Engineer: This site poses a mixed problem: small, greasy side chains that want covering sit right beside charged ones that want a partner or at least no insult. What exactly are we looking at?

Analyst: The target is an HMA domain-containing protein, perhaps just one domain of it, and the site combines helix surface with loops. The binder is a nanobody. Both chains are numbered sequentially, not by an antibody scheme. Every structure and binding effect discussed here is computed, not measured.

Target sequence: MQTELNVTGMSCGHCVKAVEGALKAVPGVEGVQVSLEGGKATVQGDADAQALIAAVKEEGYGAEVAGQ
Starting nanobody: QVQLVESGGGLVQAGGSLRLSCAASGRTDSIRDIGWFRQAQGKEREFVATIFWRTGYPYYTNSVKGRFTISRDDATNTVYLQMNSLKPEDTAIYYCAARDRRSRGGFYLPDGYAYWGQGTQVTVSS

Computed backbone of the complex, before any changes:
């Protein structure tokens, strides 16, 4: 299963690592890819989308499920 | 540099309720979340619930959803775990734990938590 997030507020590679770390902390996450240029994160696994959003927001970035 | 002190454990009959408290002090501005783990006799510590420090978002393990509620009192830096509809399977030592901004592990894993309380026993009799 795969979840795409729109992530706002990322400006550098350090921000990418912070978002990756936050998403990997959520139960059910099997993989994470973060695109700085696209402002997107792709998450593999069956993690709860609201927990993913909350984890990114706790780091100080904006997040929402992409599309839908 | 964060101290966690639990209270509120005890003996209760199945179907009953308890409220655990975790008072946090020290450098709390670096905390990502404070949560609860439990350890039944002969088992590994297992995740119960956590609450994100800044946003207040709660997260629960599946076996306690609908029965347990985690909350934070902003004024006192205290995290509460309200445990309702308790079952004998909930019997364990409950530990309060905090993850700080340097942690790289998941919030459902003990390895991700830098600060721990001493534990409080919860016993649910049938």
């Amino acid at each position: 299963m795969q979840t795409e997030l729109n992530v706002t507020g990322m400006s550098c590679g350090h921000c990418v690592k912070a978002v990756e770390g936050a998403l990997k902390a959520v139960p059910g996450v099997e993989g994470v890819q973060v695109s700085l240029e696209g402002g997107k994160a792709t998450v593999q696994g069956d993690a709860d989308a609201q927990a993913l959003i909350a984890a990114v927001k706790e780091e100080g970035y904006g997040a929402e499920v992409a599309g839908q | 540099q964060v101290q966690l002190v639990e209270s509120g454990g005890g003996l209760v009959q199945a179907g009953g309720s308890l409220r655990l408290s975790c008072a946090a002090s020290g450098r709390t501005d670096s905390i990502r979340d404070i949560g609860w783990f439990r350890q039944a006799q002969g088992k590994e510590r297992e995740f119960v619930a956590t609450i994100f420090w800044r946003t207040g978002y709660p997260y629960y393990t599946n076996s306690v959803k609908g029965r347990f509620t985690i909350s934070r009192d902003d004024a006192t830096n205290t995290v509460y775990l309200q445990m309702n509809s308790l079952k004998p399977e909930d019997t364990a030592i409950y530990y309060c734990a905090a993850r700080d901004r340097r942690s790289r592990g998941g919030f459902y894993l003990p390895d991700g938590y830098a600060y721990w309380g001493q534990g409080t026993q919860v016993t649910v009799s049938s």

Engineer: How does the starting design sit on it?

Analyst: In the model, CDR2 does most of the work. The binder's Phe52 packs on target Ala54, Ala55 and Glu58; Tyr57 covers Gln50, Ala51 and Ala54 and hydrogen-bonds to Asp48; Tyr59 covers Pro27 and Ala51. Trp53, Arg54 and Thr55 all engage Glu58. From CDR3, Phe107 and Tyr108 cover the loop around Val26 and Pro27, and in CDR1 Arg32 forms a salt bridge with Glu59. This design is the first incumbent.

Engineer: Round one pairs phenylalanine 52 to tyrosine with tyrosine 108 to serine. Is the target bound less tightly?

Analyst: Yes, less tightly, by prediction, so the incumbent stays. Phe52 packs on the target's alanines and Tyr108 on Val26 and Pro27. The variant's own pose is uncertain, but serine is probably too small to replace a tyrosine ring.

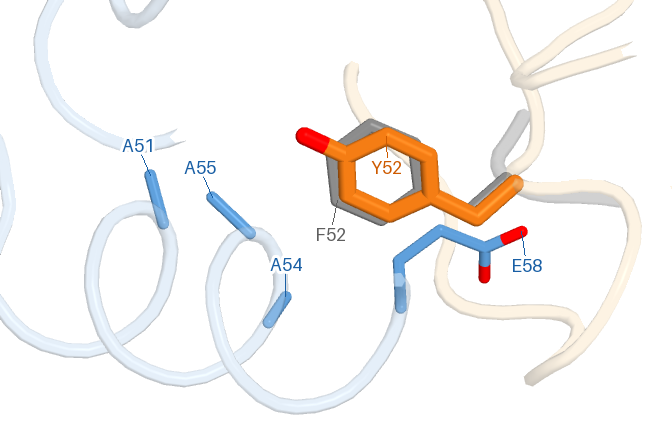
Phenylalanine 52 to tyrosine, with the old side chain gray, the new one orange and target Ala51, Ala54, Ala55 and Glu58 blue. Only one of the repeated predictions is pictured each time, with dashes for its possible hydrogen bonds; a bond that most other predictions lack is treated as absent in the text.

Engineer: Arginine 32 to serine plus phenylalanine 52 to tyrosine: good idea or bad idea for binding?

Analyst: Bad idea; predicted binding drops, and the incumbent stands. Arg32 has a salt bridge with target Glu59, and serine carries no charge to keep it, a likely part of the cost. The Phe52 mutation comes along too, so the blame can't be divided.

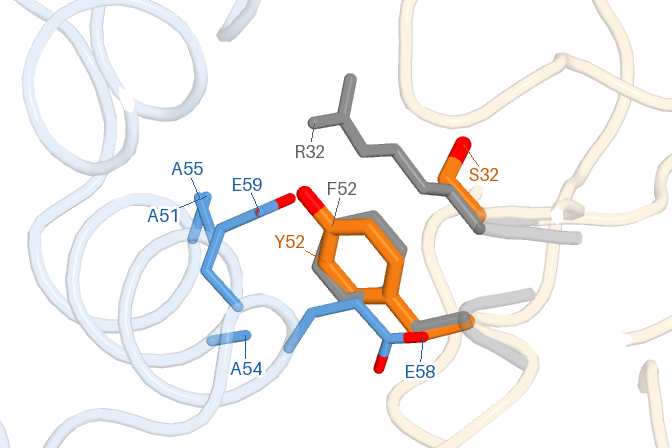
Arginine 32 to serine and phenylalanine 52 to tyrosine, near target Ala54, Ala55, Glu58 and Glu59.

Engineer: Is it true that phenylalanine 52 to tyrosine with arginine 104 to glycine leaves binding unaffected?

Analyst: No, binding is predicted to drop, and the incumbent is kept. Arg104, in CDR3, has no steady target contact to lose. At position 52, tyrosine adds a polar hydroxyl to a ring lying against alanines, which may be unwelcome, though the pair doesn't prove it.

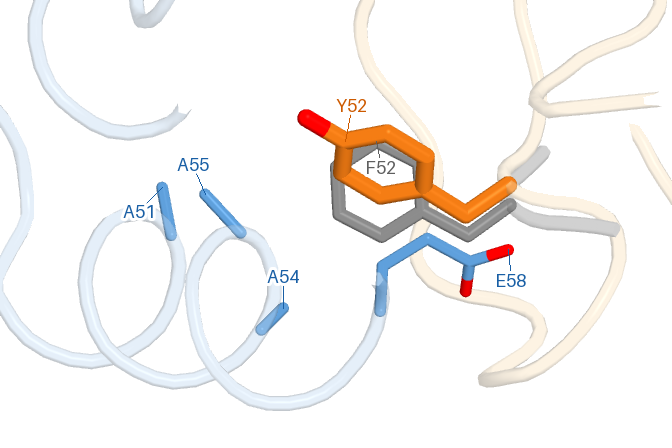
Phenylalanine 52 to tyrosine, with target Ala51, Ala54, Ala55 and Glu58.

Engineer: Glycine 106 to phenylalanine and tyrosine 108 to leucine: a stronger binder than the incumbent, or a weaker one?

Analyst: A weaker one, by prediction; nothing carries forward. Gly106 only grazes target Ala25, while Tyr108 covers Val26 and Pro27. Leucine stays greasy but gives up the aromatic ring, and phenylalanine adds bulk where there was none. Either could plausibly hurt.

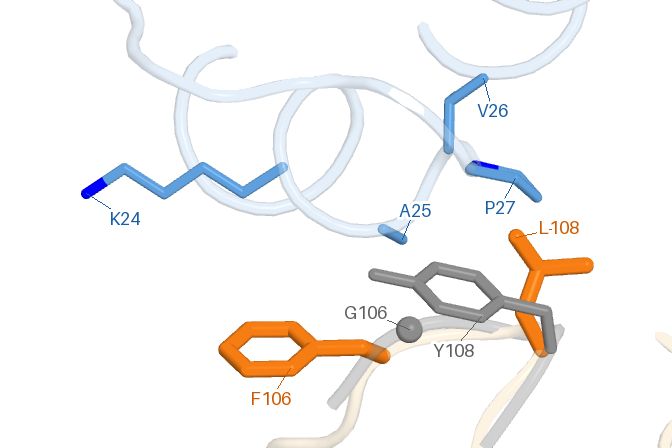
Glycine 106 to phenylalanine and tyrosine 108 to leucine, laid onto the earlier design's pose beside target Ala25, Val26 and Pro27.

Engineer: Is arginine 54 to leucine, together with tyrosine 57 to arginine, likely to hurt the interaction?

Analyst: Yes, it likely hurts it, and by a large margin; the incumbent holds. Arg54 packs on target Glu58, and leucine removes its positive charge. Tyr57 lies over Gln50, Ala51 and Ala54, where a charged arginine probably makes a poorer cover than a ring.

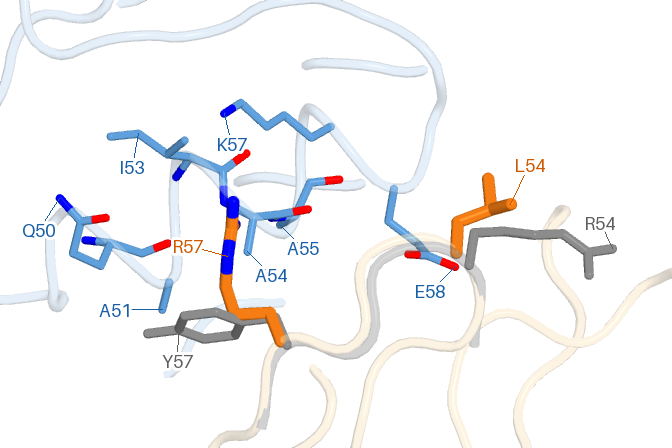
Arginine 54 to leucine and tyrosine 57 to arginine, laid onto the earlier pose near target Gln50, Ala51, Ala54 and Glu58.

Engineer: Does arginine 99 to lysine with glycine 106 to leucine make a weaker binder?

Analyst: Yes, weaker, as predicted, so the incumbent remains. Both CDR3 residues make only marginal contact with target Ala25, so the contacts explain little. Lysine keeps the positive charge at 99; the added bulk at 106 is a possible culprit, no more.

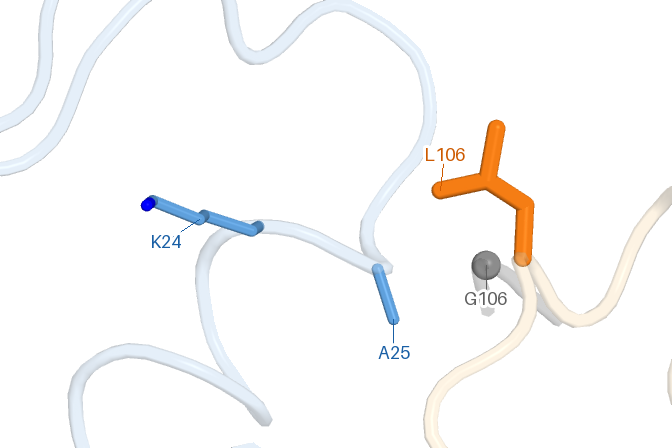
Glycine 106 to leucine, shown with target Lys24 and Ala25.

Engineer: Next, glycine 105 to leucine and tyrosine 108 to glutamine. Is the target bound less tightly?

Analyst: Yes, less tightly, the predictions say, and the incumbent is unchanged. Gly105 hardly meets Ala25, but Tyr108 has real packing on Val26 and Pro27. Glutamine offers a polar chain there in place of a ring, a likely loss.

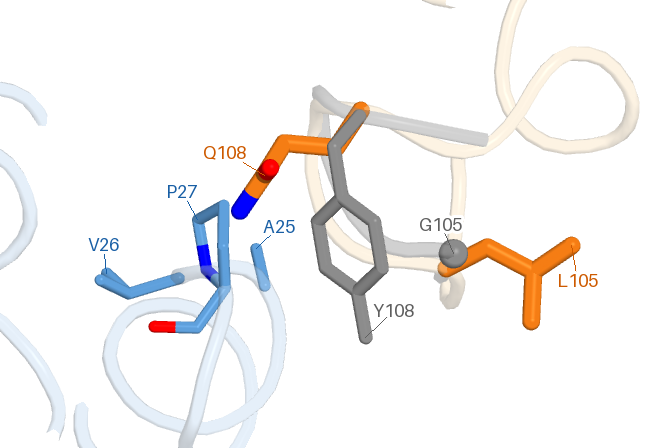
Glycine 105 to leucine and tyrosine 108 to glutamine, laid onto the earlier pose by target Ala25, Val26 and Pro27.

Engineer: Phenylalanine 52 to leucine and tyrosine 57 to isoleucine: good idea or bad?

Analyst: Bad idea; predicted binding falls sharply, and the incumbent stays. Both replacements are greasy, but neither is aromatic. That suggests the alanine-lined surface under these two CDR2 residues needs the breadth of rings, not just oiliness.

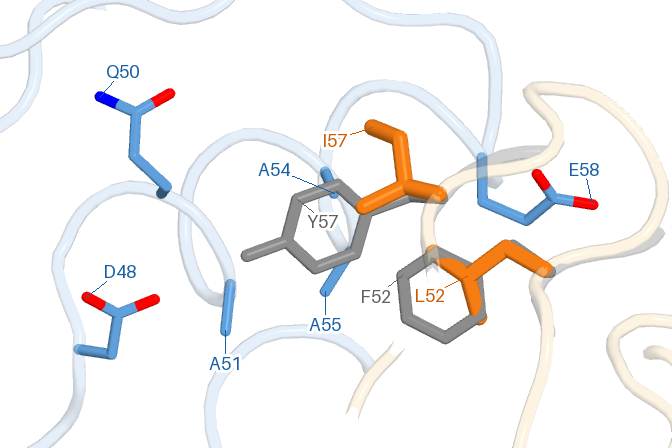
Phenylalanine 52 to leucine and tyrosine 57 to isoleucine, laid onto the earlier pose near target Gln50, Ala51, Ala54 and Ala55.

Engineer: Would phenylalanine 52 to isoleucine with tyrosine 108 to arginine leave binding essentially unaffected?

Analyst: No, binding is expected to drop a great deal. The incumbent survives. Each mutation removes a ring, one from Ala54 and Ala55, the other from Val26 and Pro27, and arginine also brings charge to a greasy spot. The two effects can't be separated.

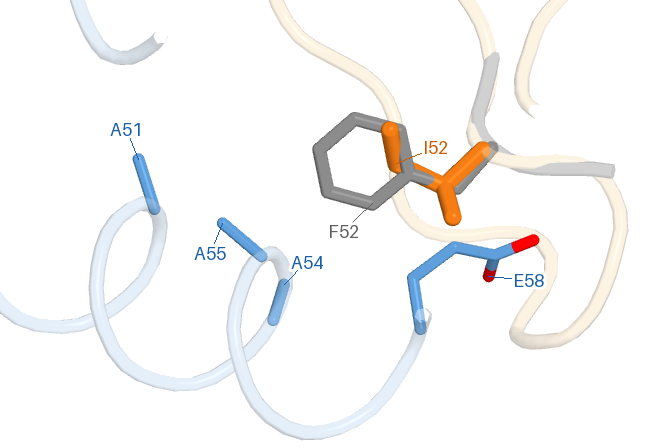
Phenylalanine 52 to isoleucine, laid onto the earlier pose with target Ala51, Ala54, Ala55 and Glu58.

Engineer: Which describes tyrosine 59 to lysine plus tyrosine 108 to histidine: stronger or weaker than the incumbent?

Analyst: Weaker, and far weaker by prediction, so neither mutation is kept. Tyr59 packs on target Pro27 and Ala51, and lysine puts a charged chain there instead of a ring. Histidine at 108 is still aromatic, but smaller and more polar than tyrosine.

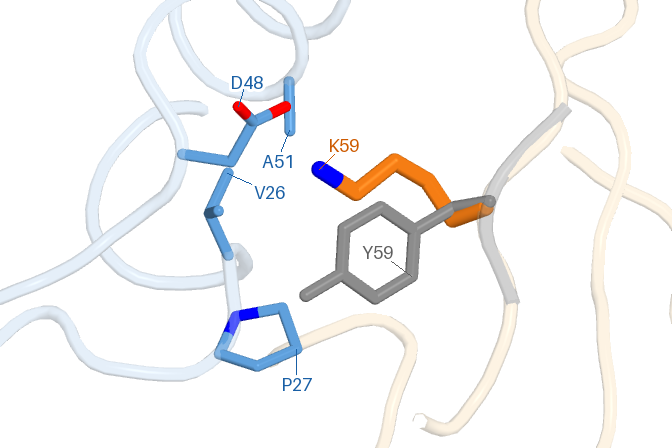
Tyrosine 59 to lysine, laid onto the earlier pose near target Val26, Pro27, Asp48 and Ala51.

Engineer: Is tyrosine 57 to arginine, now with tyrosine 108 to leucine, likely to hurt?

Analyst: Yes, the modelled interaction suffers badly, and the incumbent stands. Arginine might look attractive near target Asp48, but any such gain evidently doesn't rescue the pair. Losing two rings from the greasy parts of the site is the likelier story.

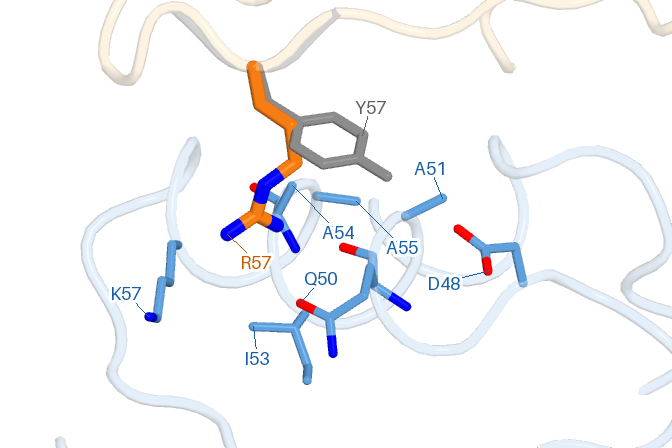
Tyrosine 57 to arginine, laid onto the earlier pose with target Asp48, Gln50, Ala51 and Ala54.

Engineer: Does phenylalanine 52 to asparagine with arginine 54 to threonine weaken the binder?

Analyst: Yes, it is predicted to be much weaker; the incumbent stays. Asparagine is small and polar where Phe52 covers alanines, and threonine lacks the charge that Arg54 holds against target Glu58. Both changes plausibly cost something.

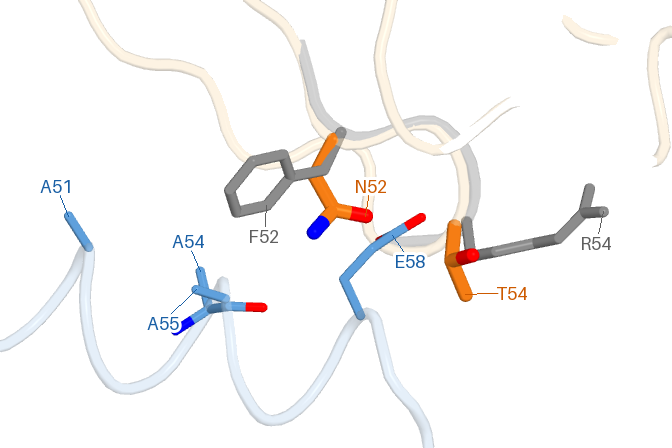
Phenylalanine 52 to asparagine and arginine 54 to threonine, laid onto the earlier pose near target Ala54, Ala55 and Glu58.

Engineer: Arginine 32 to proline and phenylalanine 107 to valine: is the target held less tightly?

Analyst: Yes, less tightly, in the predictions, and the incumbent is retained. Proline can't keep the salt bridge to target Glu59. Valine is smaller than the phenylalanine that packs on Ala25, Val26 and Pro27, so probably covers less.

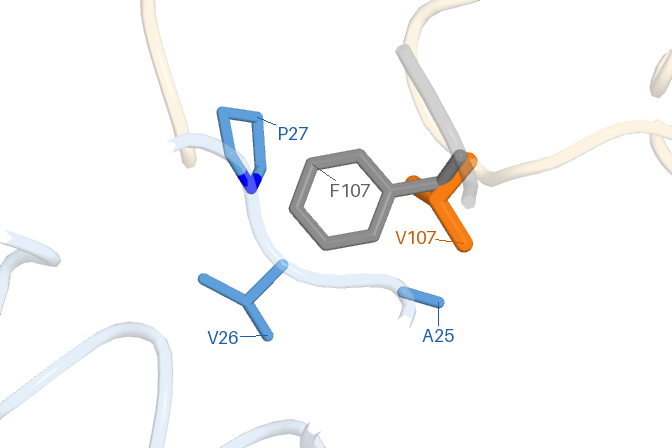
Phenylalanine 107 to valine, with target Ala25, Val26 and Pro27.

Engineer: Phenylalanine 52 to histidine with tyrosine 108 to valine: good or bad for binding?

Analyst: Bad; predicted binding drops heavily, leaving the incumbent in place. Histidine keeps a ring at 52, but a more polar one, probably a poor match for Ala54 and Ala55. Valine leaves no ring at 108.

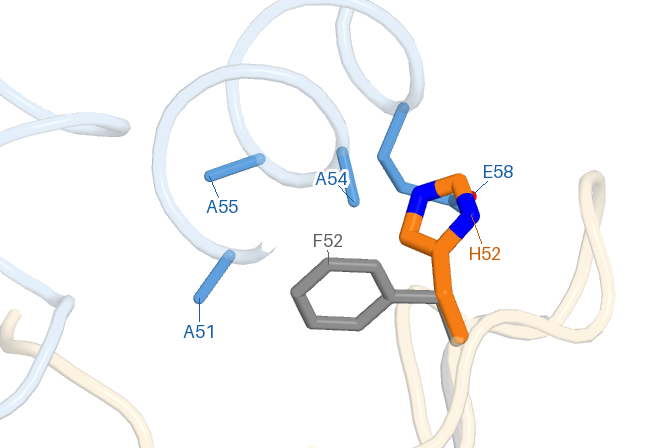
Phenylalanine 52 to histidine, laid onto the earlier pose near target Ala51, Ala54, Ala55 and Glu58.

Engineer: Would threonine 55 to valine with leucine 109 to isoleucine leave binding unaffected?

Analyst: No, binding is predicted to rise, plainly, and both mutations carry forward into a new incumbent. Thr55 packs on target Lys57 and Glu58 and hydrogen-bonds to Glu58 through both backbone and side chain. Val55 keeps the backbone bond and packs on Ala54 and Lys57, a contact that suits its greasy side chain. Arg54 gains a salt bridge with Glu58, while Trp53 loses its backbone bond there. Residue 109 has no steady target contact before or after, so its share is unknown.

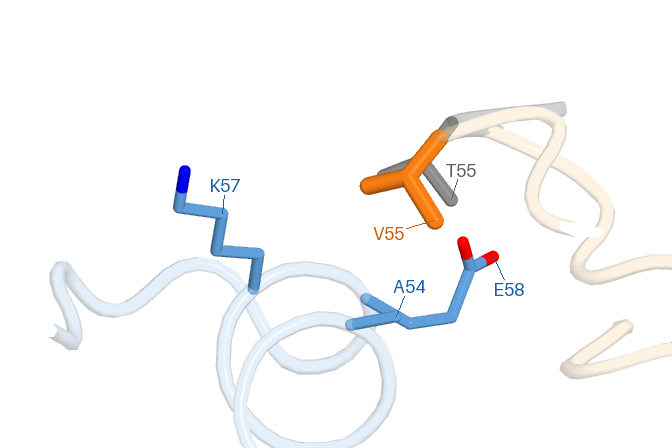
Threonine 55 to valine, with target Ala54, Lys57 and Glu58.

Engineer: On that new incumbent, aspartate 33 to leucine and tyrosine 57 to phenylalanine: stronger or weaker?

Analyst: Stronger, and by a large predicted margin, so both carry forward. Phe57 gives up the hydrogen bond to target Asp48 yet keeps its packing on Gln50, Ala51 and Ala54. The ring therefore seems to matter more than the hydroxyl. Residue 33, in CDR1, never contacts the target steadily, and the contacts don't reveal which mutation brings the gain.

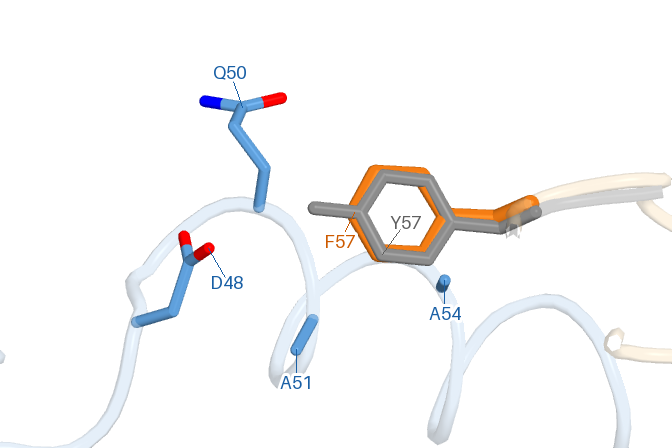
Tyrosine 57 to phenylalanine, with target Asp48, Gln50, Ala51 and Ala54.

Engineer: Is phenylalanine 52 to tyrosine with valine 55 to lysine likely to hurt the interaction?

Analyst: Yes, it likely hurts it severely, and the incumbent stays. Val55 now packs on target Ala54, Lys57 and Glu58. Lysine there places a positive charge near Lys57, which may repel it, though the tyrosine at 52 could contribute too.

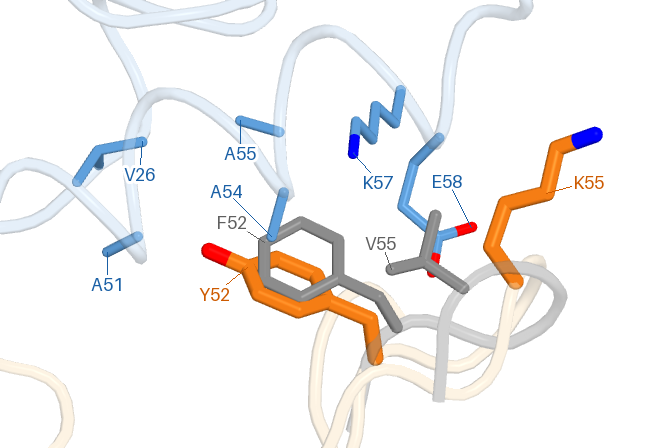
Phenylalanine 52 to tyrosine and valine 55 to lysine, near target Ala54, Ala55, Lys57 and Glu58.

Engineer: Does isoleucine 31 to threonine with phenylalanine 107 to tyrosine make a weaker binder?

Analyst: Yes, much weaker by prediction, and neither is kept. Yet Tyr107 retains every listed contact of Phe107: the backbone bond to target Ala25 and the packing on Ala25, Val26 and Pro27. Ile31 merely skims Glu58, and Thr31 loses even that. Arg32 stops packing on Glu59 but gains a hydrogen bond to Glu58's backbone, and Val55 stops packing on Glu58. These shifts don't clearly account for so large a drop.

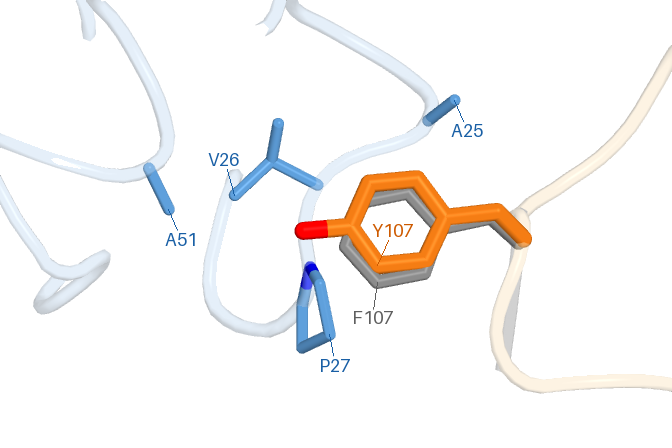
Phenylalanine 107 to tyrosine, with target Ala25, Val26, Pro27 and Ala51.

Engineer: Which design stands at the end?

Analyst: The one carrying leucine 33, valine 55, phenylalanine 57 and isoleucine 109, predicted to bind far better than the start.

Final nanobody: QVQLVESGGGLVQAGGSLRLSCAASGRTDSIRLIGWFRQAQGKEREFVATIFWRVGFPYYTNSVKGRFTISRDDATNTVYLQMNSLKPEDTAIYYCAARDRRSRGGFYIPDGYAYWGQGTQVTVSS

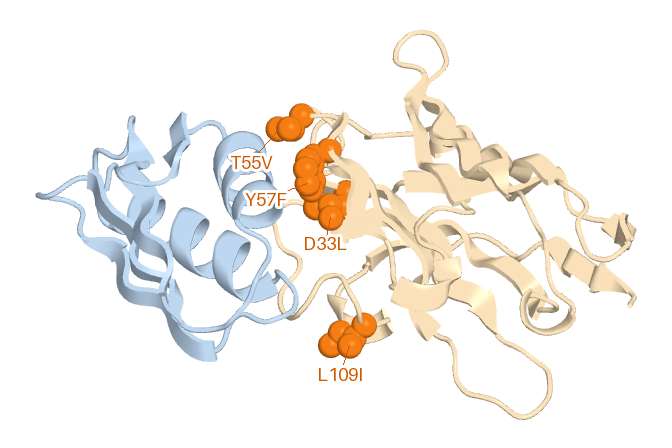
The whole final complex, target pale blue and binder pale orange, with the side chains that differ from the start as orange spheres.

Engineer: So what does this target want from a binder?

Analyst: The predictions favor aromatic rings over its greasy surface. Position 52 wants phenylalanine against Ala54 and Ala55: tyrosine, histidine, leucine, isoleucine and asparagine all appear in weaker pairs. Position 57 wants a ring over Gln50, Ala51 and Ala54, and phenylalanine serves without the Asp48 bond. Tyrosines at 59 and 108 and phenylalanine at 107 look worth keeping around Pro27. Near the acidic residues, arginines at 32 and 54 suit Glu59 and Glu58, while position 55 favors a small greasy side chain over lysine. Avoid charge on the greasy patches, and be wary of bulk at glycines 105 and 106. Nearly all of this comes from paired mutations, so each lesson is a lead, not a proof, and whether any of these designs really binds is still unknown.